How does a binder grip a surface where greasy side chains lie scattered among charged ones? That is the problem posed by the strands and loops of this site on a FecR domain-containing protein from Opitutae: covering nonpolar groups pays, but burying a charge without a partner costs.

The target sequence is: MVANQKSDFEVQVTHIVGDSFVSTSRNEGEKPIPLVLGDKFKRTSPFAILVAKGSYAEMTLQTEAILRIGQQSVIEFRNPNYLRIFNGSALLLLSKQQSLNLETNGTKIQLTGRGTLMFESPKGKNLKIIMLEGKALLSSAKAKQSLQAGELVLVQAGNPDSGQTINVDLPLLLATSRLINNFSAPLPSQSKLISAAKVQAVRLKKRYEALIGNTNDQNQLRLWALRKEERQLKE

The starting binder is a nanobody: DVQLQESGGGLVQAGGSLRLSCAASGSTSSIDIMGWWRQAPGKEREFVARINDEGSTKLADSVKGRFTISIDSAENTLALQMNRLKPEDTAVYYCFAFKYPVYWGQGTQVTVSS

Predicted structure:
Amino acid sequence: MVANQKSDFEVQVTHIVGDSFVSTSRNEGEKPIPLVLGDKFKRTSPFAILVAKGSYAEMTLQTEAILRIGQQSVIEFRNPNYLRIFNGSALLLLSKQQSLNLETNGTKIQLTGRGTLMFESPKGKNLKIIMLEGKALLSSAKAKQSLQAGELVLVQAGNPDSGQTINVDLPLLLATSRLINNFSAPLPSQSKLISAAKVQAVRLKKRYEALIGNTNDQNQLRLWALRKEERQLKE
Amino acid sequence: DVQLQESGGGLVQAGGSLRLSCAASGSTSSIDIMGWWRQAPGKEREFVARINDEGSTKLADSVKGRFTISIDSAENTLALQMNRLKPEDTAVYYCFAFKYPVYWGQGTQVTVSS
């Protein structure tokens, strides 16, 4: 048991491309402040990161987790273990076993695990969660769902039962994702990502249930299902 | 709560210099970023400059090379050194402190005459 006598929350900006901003309020009258490389937030107060079109940012959390935020994204840090996604996409690397709350449009999921995952909530409605390497358990009010590398789950607003996973083309996702490929430094988990894609390809004999790719003109991941009814995802 | 008091405004001829100060008092230990916005008559507020507690800065393109932002962490005093002032720099300058919520000073007038 560890007594925490220093309750400061720390988020440090480690990479910026383009324009990103920080705000403590979602009030329309309050202007966000430009974010710069090396900014640190050592407070427990909620704050939001806003990433503009054509931009992206990376930060390291006090838990040594790495968060990469995609373009046109708004993500609020409510506390060290609680992210609220208003719009956009992100990649999260959990270097050790831990729990995190993810919330969108009132829907809350507890994620427990270790590894690299992506999540996306276009317009703040549904939540797509993709495990890239490692394992995680997703817990909602009425359901638990395990995710392993290459698996995606869609959590729909108002429907907490998301008990089915979709096997996505992980090699294609790793090759095309801007959250992986548009940063100057690779993720610390890069070798695990490569290994996970190879293991998945052998396990599934390359019979994937869905394709995922970025479009040239889109700021969000697109999922193209291979004719599984509940697994076709659109923007 | 944080209270911010600006000083150092005034009238100056084009090409001149002014140094603005902003003294912070109250619950200042939790401030991550301080900076300046300005508002000219009939215009919306415009970002000028910001600095974090480790000295990393960002300045608006319109003031780069002419303005310098600094902080005296021992006295929680923010400064804006404004050199080579132009008439378009004429505005009310507001100090801000980033914490929850964002705090603003009452503003100090800077007038640059041609």
């Amino acid at each position: 048991m560890v007594a925490n006598q220093k309750s400061d929350f720390e988020v440090q900006v480690t990479h910026i491309v383009g324009d990103s901003f920080v705000s403590t309020s979602r009030n329309e009258g309050e202007k966000p402040i430009p974010l710069v490389l090396g900014d640190k937030f050592k407070r427990t107060s909620p704050f939001a990161i806003l990433v503009a079109k054509g931009s992206y940012a990376e930060m390291t959390l006090q838990t040594e987790a790495i968060l990469r935020i995609g373009q046109q994204s708004v993500i609020e840090f409510r506390n060290p273990n609680y992210l609220r996604i208003f719009n956009g996409s992100a990649l999260l690397l959990l270097s050790k076993q831990q729990s995190l709350n993810l919330e969108t449009n009132g829907t809350k999921i507890q994620l427990t695990g270790r590894g690299t995952l992506m999540f996306e909530s276009p317009k703040g409605k549904n939540l797509k969660i993709i495990m890239l390497e490692g394992k995680a358990l997703l817990s909602s009010a009425k359901a638990k769902q395990s995710l392993q590398a290459g698996e995606l789950v869609l959590v729909q607003a108002g429907n907490p039962d998301s008990g089915q996973t979709i096997n996505v083309d992980l090699p294609l996702l790793l090759a095309t994702s801007r959250l992986i490929n548009n940063f100057s430094a690779p993720l610390p988990s890069q070798s695990k990502l490569i290994s996970a894609a190879k293991v998945q390809a052998v396990r599934l004999k390359k019979r994937y249930e869905a394709l995922i790719g970025n479009t040239n003109d889109q700021n969000q991941l697109r999922l193209w299902a291979l004719r599984k009814e509940e697994r076709q995802l659109k923007e | 709560d944080v209270q911010l008091q600006e000083s150092g405004g005034g009238l100056v001829q084009a090409g001149g210099s002014l140094r603005l100060s902003c003294a912070a008092s109250g619950s200042t230990s939790s401030i991550d970023i301080m900076g300046w916005w300005r508002q000219a008559p009939g215009k919306e507020r415009e970002f000028v400059a910001r600095i974090n507690d480790e000295g990393s800065t960002k300045l608006a393109d319109s003031v780069k090379g002419r303005f310098t932002i600094s902080i005296d962490s021992a006295e929680n005093t923010l400064a804006l050194q404004m050199n080579r002032l132009k008439p378009e720099d004429t505005a009310v300058y507001y100090c801000f402190a980033f914490k929850y919520p964002v705090y603003w000073g009452q503003g100090t007038q800077v007038t640059v005459s041609s």

Every structure and binding outcome here is predicted from models of the complex, not measured. Residues are numbered sequentially along each chain, not by an antibody scheme. Each round mutates the best binder so far, called the incumbent.

Does S56R with P101E reduce the binder's affinity for the target? No, predicted affinity increases. In CDR2, S56 only grazes target V36 and L37, whereas R56 lies against V36 and G38, probably thanks to its longer reach. In CDR3, E101 skims target T24 just as the proline does. Elsewhere, binder K58 gains contact with target P34, and binder F98 and K99 engage target R43, while binder Y100 loosens from target T24. Neither mutation can take sole credit, and both pass into the new incumbent.

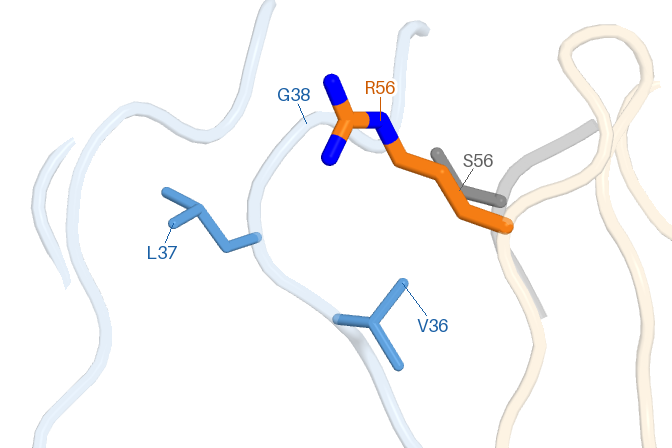
S56R is shown by target V36, L37 and G38, with the old side chain gray, the new one orange and target residues blue. Only one of the repeated predictions is pictured each time, with dashes for its possible hydrogen bonds; the text follows the consensus of the predictions, so the two can differ.

Would the R50Y and K99R variant bind less well than the incumbent? Yes, far less well, the prediction says. R50 in CDR2 rests on target I33 and V36, hydrogen bonds to the backbone of P34 and forms a salt bridge with D39. Tyrosine cannot supply that charge. K99 in CDR3 makes a backbone hydrogen bond to target R43, which arginine could keep, so R50Y is the likelier cause. The variant has no reliable modelled position in which to check this.

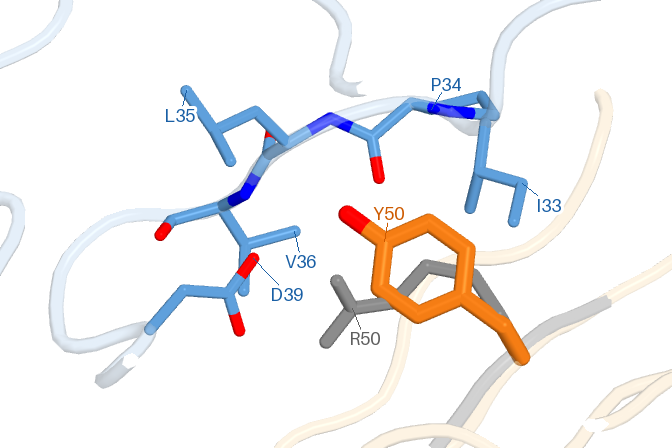
R50Y is overlaid on the incumbent's pose near target I33, P34, V36 and D39.

Can you tell whether D32S with F96V makes a weaker binder? Yes, a much weaker one is predicted, with no settled placement. D32 in CDR1 touches target F41 and pairs with the charge of R43, while F96 in CDR3 covers target I33. Serine is neutral and valine short, so a salt bridge and a nonpolar contact may be lost together.

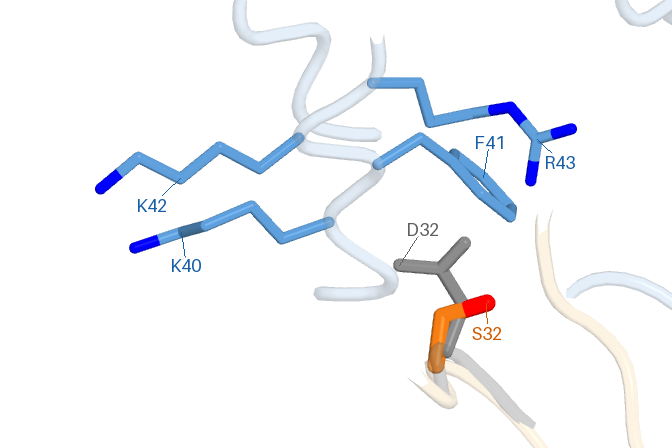
D32S is overlaid on the incumbent's pose near target F41 and R43.

How does binding shift, if at all, with N52Y and F98Y? It shifts sharply downward in the prediction, and no dependable complex emerges. N52 in CDR2 hydrogen bonds to target D39, and F98 in CDR3 nestles among target V22, S23, T24, I33, F41 and R43. A ring may be too bulky for the first spot, and a hydroxyl awkward to bury in the second.

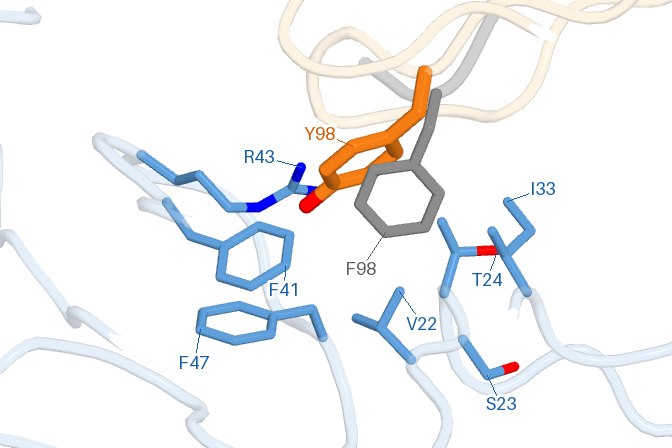
F98Y is overlaid on the incumbent's pose among target V22, T24, I33 and F41.

Does F96Y with F98L reduce affinity? Yes, computed affinity falls steeply. Y96 keeps the phenylalanine's contact with target I33. L98, however, holds only target I33 and F41, giving up V22, S23, T24 and R43, which suggests that leucine underfills the ring's space. A new contact between binder R56 and target L37 does not compensate.

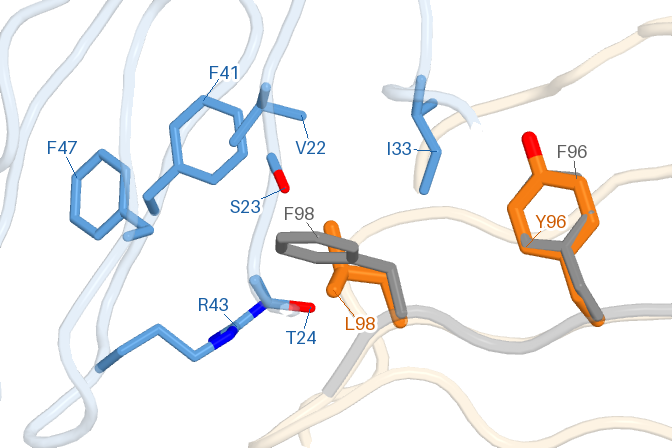
F98L and F96Y are shown with target V22, S23, T24, I33, F41 and R43.

Would R50Y with Y100Q bind less well than the incumbent? Yes, it is expected to bind far less well, and its position is uncertain. Y100 in CDR3 only brushes target T24, R43 and S45, so it has little to lose. Suspicion again falls on removing the arginine that pairs with target D39.

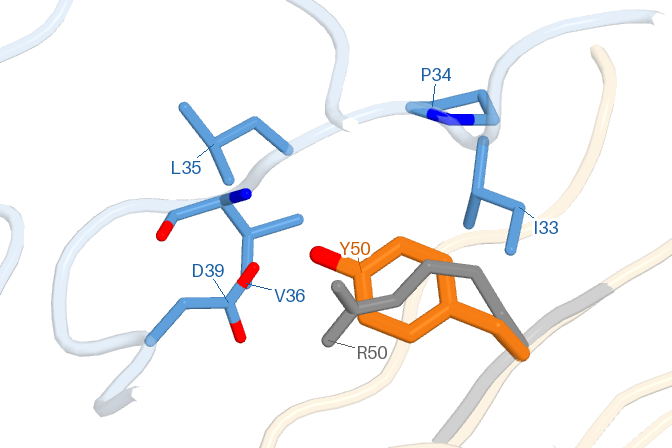
R50Y is superimposed on the incumbent's pose beside target I33, P34, V36 and D39.

Might R50 and its surroundings aside, S30Q and I33V make this a weaker binder? Yes, much weaker, by prediction. Both lie in CDR1, where position 30 makes no lasting contact before or after. Binder I33 presses against the target's own I33 and F41, which valine, one carbon smaller, hardly reaches. That looser fit plausibly outweighs a new salt bridge between binder E101 and target R26.

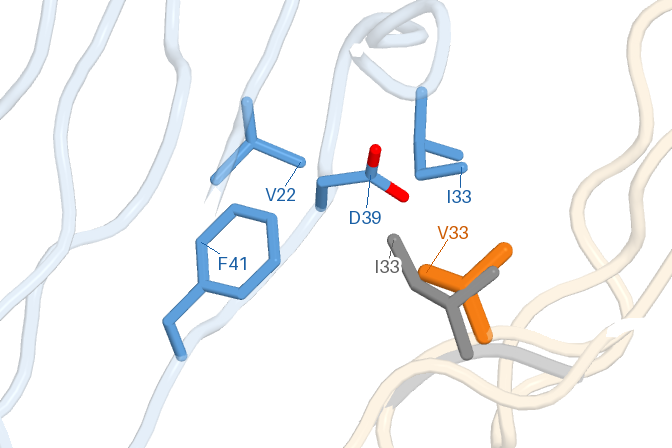
Binder I33V is shown with target V22, I33, D39 and F41.

Which way does binding move with F98N and E101G? Predicted binding moves far downward, leaving no trustworthy arrangement. Asparagine puts a small polar amide where a ring meets target V22, I33 and F41. E101 scarcely meets target T24, so losing the ring seems the greater harm, though glycine could also loosen CDR3.

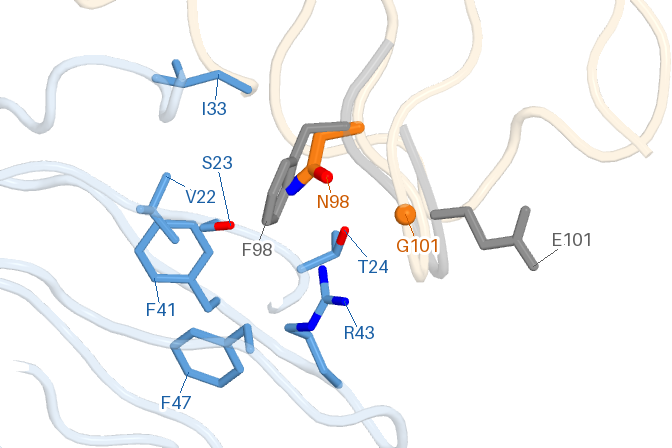
F98N and E101G are overlaid on the incumbent's pose near target V22, T24, I33 and F41.

Does R50Y with R56I lower affinity? Yes, modelled affinity drops greatly, and the binder cannot be placed with confidence. CDR2 loses two positive charges, including the partner of target D39, and branched isoleucine may not lie along target V36 and G38 as arginine does.

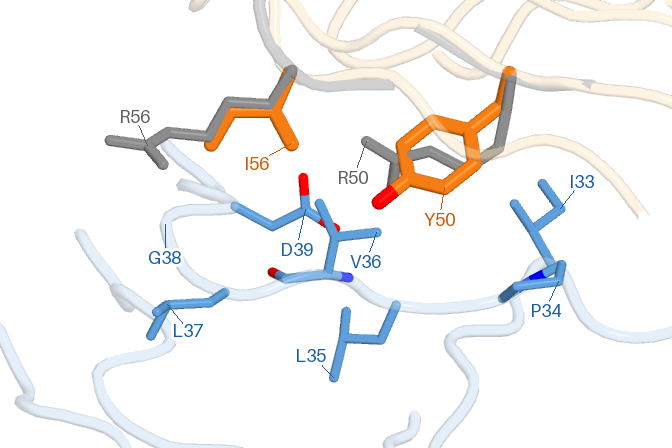
R50Y and R56I are overlaid on the incumbent's pose near target V36, G38 and D39.

Would the N52Y and R56Y variant bind less well? Yes, far less well in the model, which finds no convincing fit. Binder R50 is retained, but two rings replace the hydrogen bond to target D39 and the packing on V36 and G38. They may crowd this stretch of the target.

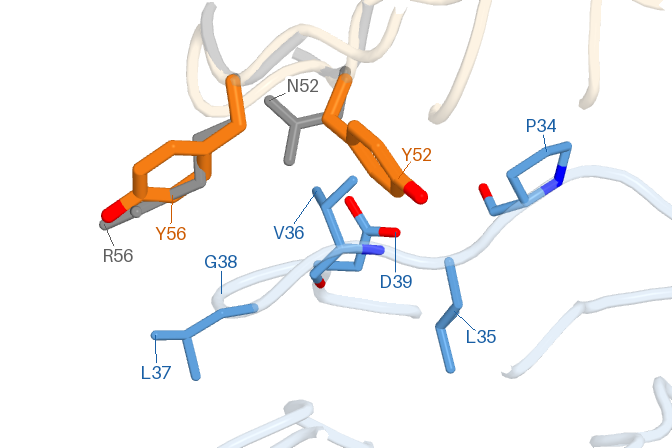
N52Y and R56Y are overlaid on the incumbent's pose along target P34 through D39.

Could you say whether S30R with R50K weakens the binder? Yes, it is predicted to be far weaker, with no clear docking position. Binder S30 has no steady contact to lose. Lysine keeps the charge at 50 but lacks arginine's flat, forked tip, which may be needed to reach target D39 and the P34 backbone at once. Harm from S30R cannot be excluded.

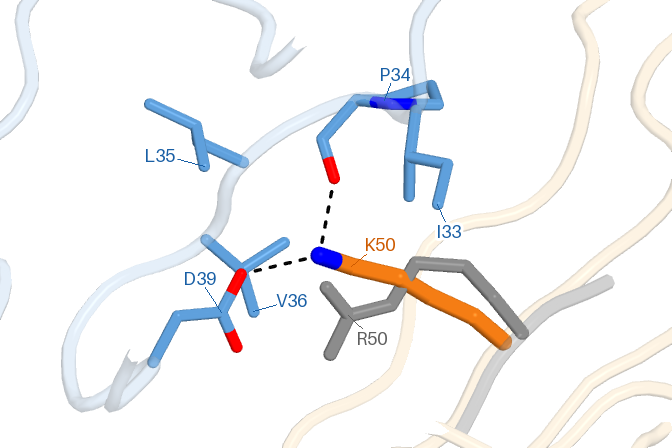
R50K is shown with target I33, P34, V36 and D39.

What happens to binding with K58I and F98M? It is computed to fall a long way, and the geometry becomes uncertain. K58 in CDR2 lies against target P34 and V36, which shorter isoleucine may miss. Methionine keeps position 98 nonpolar, but probably cannot match a rigid ring against target V22, I33 and F41.

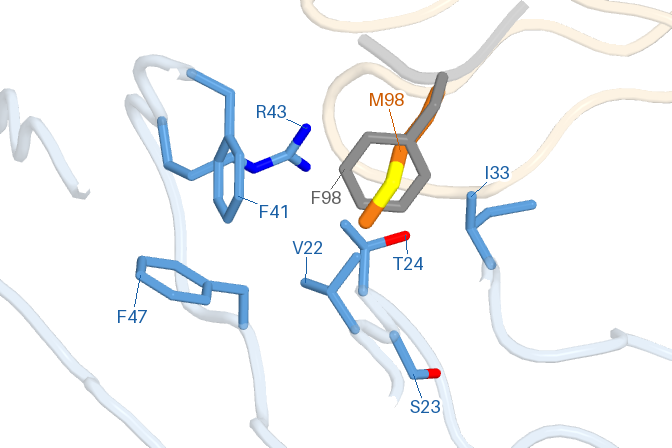
F98M is shown with target V22, T24, I33 and F41.

Does S30L with F96I cost affinity? Yes, a great deal of predicted affinity, and no firm placement remains. With binder S30 making no steady contact, the likelier loss is the F96 ring against target I33. Isoleucine, like valine earlier, is greasy but differently shaped.

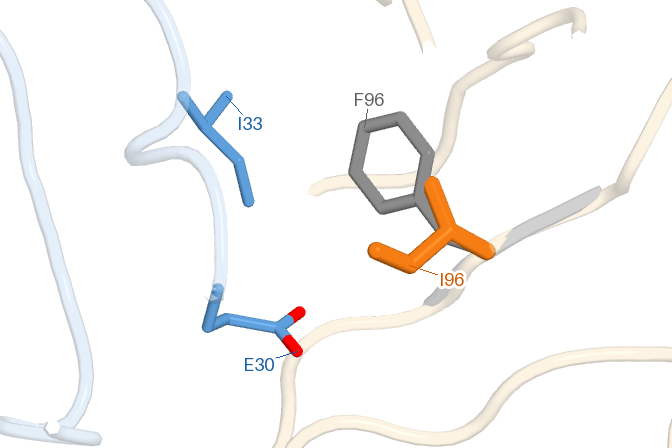
F96I is overlaid on the incumbent's pose near target E30 and I33.

Would D53N with E101Y bind less well than the incumbent? No, it is predicted to bind better. Position 53 in CDR2 has no steady target contact in either form. Where E101 only skims target T24, Y101 settles against loop residues R26 and N27, and binder framework residue W37 gains contact with target I33. Tyrosine's broad face suits packing against arginine and amide groups, a plausible explanation, although removing the charge at 53 may also matter. Both mutations join the incumbent.

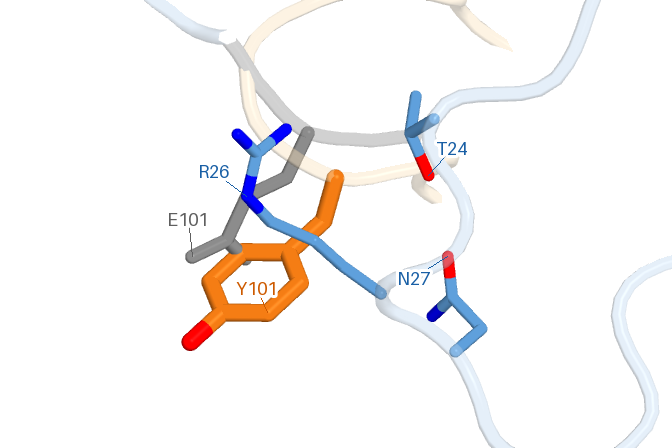
E101Y is shown with target T24, R26 and N27.

Might R56Y with F98Y make a weaker binder? Yes, the prediction is far weaker, with no reliable pose. In this incumbent, R56 touches target G38, and F98 sits against target V22, S23, T24 and I33. Each tyrosine has fared badly with another partner, consistent with crowding or a buried hydroxyl, but neither is tested alone.

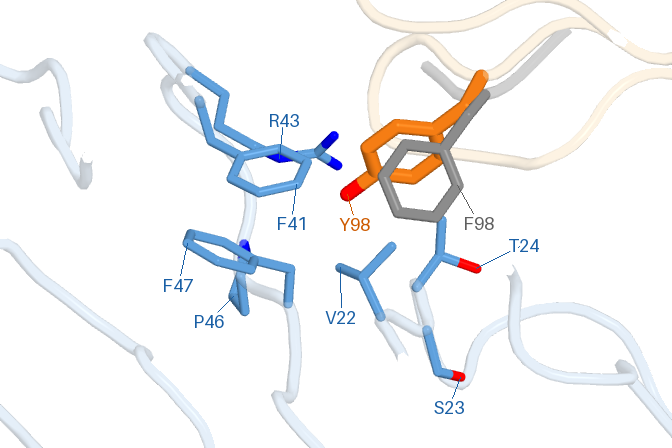
F98Y is superimposed on the incumbent's pose near target V22, S23, T24 and F41.

How does binding shift, if at all, with Y100K and Y101Q? It is expected to shift far downward, and the complex is poorly defined. Binder Y100 now contacts target R26 and S45 and makes a backbone hydrogen bond to R26, while Y101 covers target R26 and N27. Both rings vanish, and lysine may be repelled by that arginine.

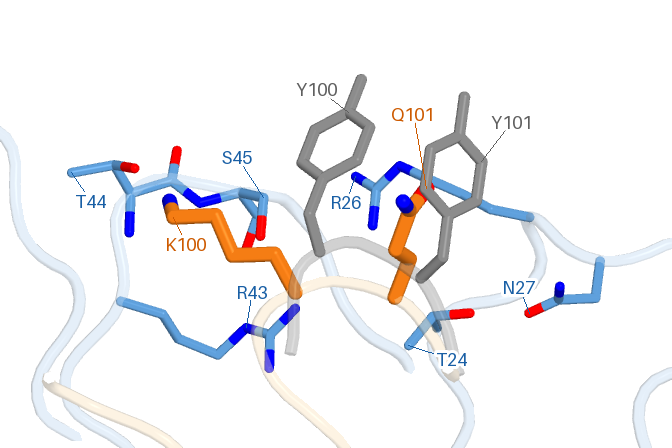
Y100K and Y101Q are overlaid on the incumbent's pose near target R26, N27 and S45.

The best design comes from round fourteen and carries D53N, S56R and P101Y relative to the start. It is predicted to bind far better than the starting nanobody, with a confidently modelled interface.

Its sequence is: DVQLQESGGGLVQAGGSLRLSCAASGSTSSIDIMGWWRQAPGKEREFVARINNEGRTKLADSVKGRFTISIDSAENTLALQMNRLKPEDTAVYYCFAFKYYVYWGQGTQVTVSS

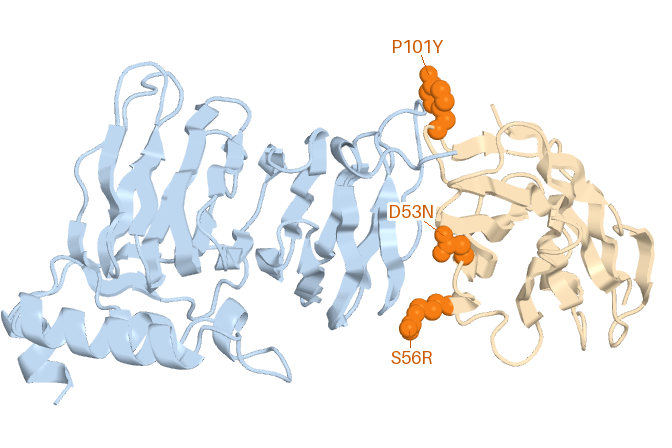
The final complex shows the target in pale blue and the binder in pale orange, with side chains that differ from the start as orange spheres.

What does this target want? Because mutations come in pairs, each positional lesson is an inference. The predictions favor a snug nonpolar core over target V22, I33 and F41, built from binder isoleucine at 33 and phenylalanines at 96 and 98. Around it they favor matched polar partners: binder R50 and N52 for target D39, binder D32 for target R43, and the untested framework E44 for target K31. At the edges, they favor long side chains, binder R56 and K58, along target P34 to G38, and tyrosines at 100 and 101 against the target's R26 loop. They disfavor shrinking the core or making it more polar, replacing R50 even with lysine, and putting tyrosine at binder positions 50, 52 or 56.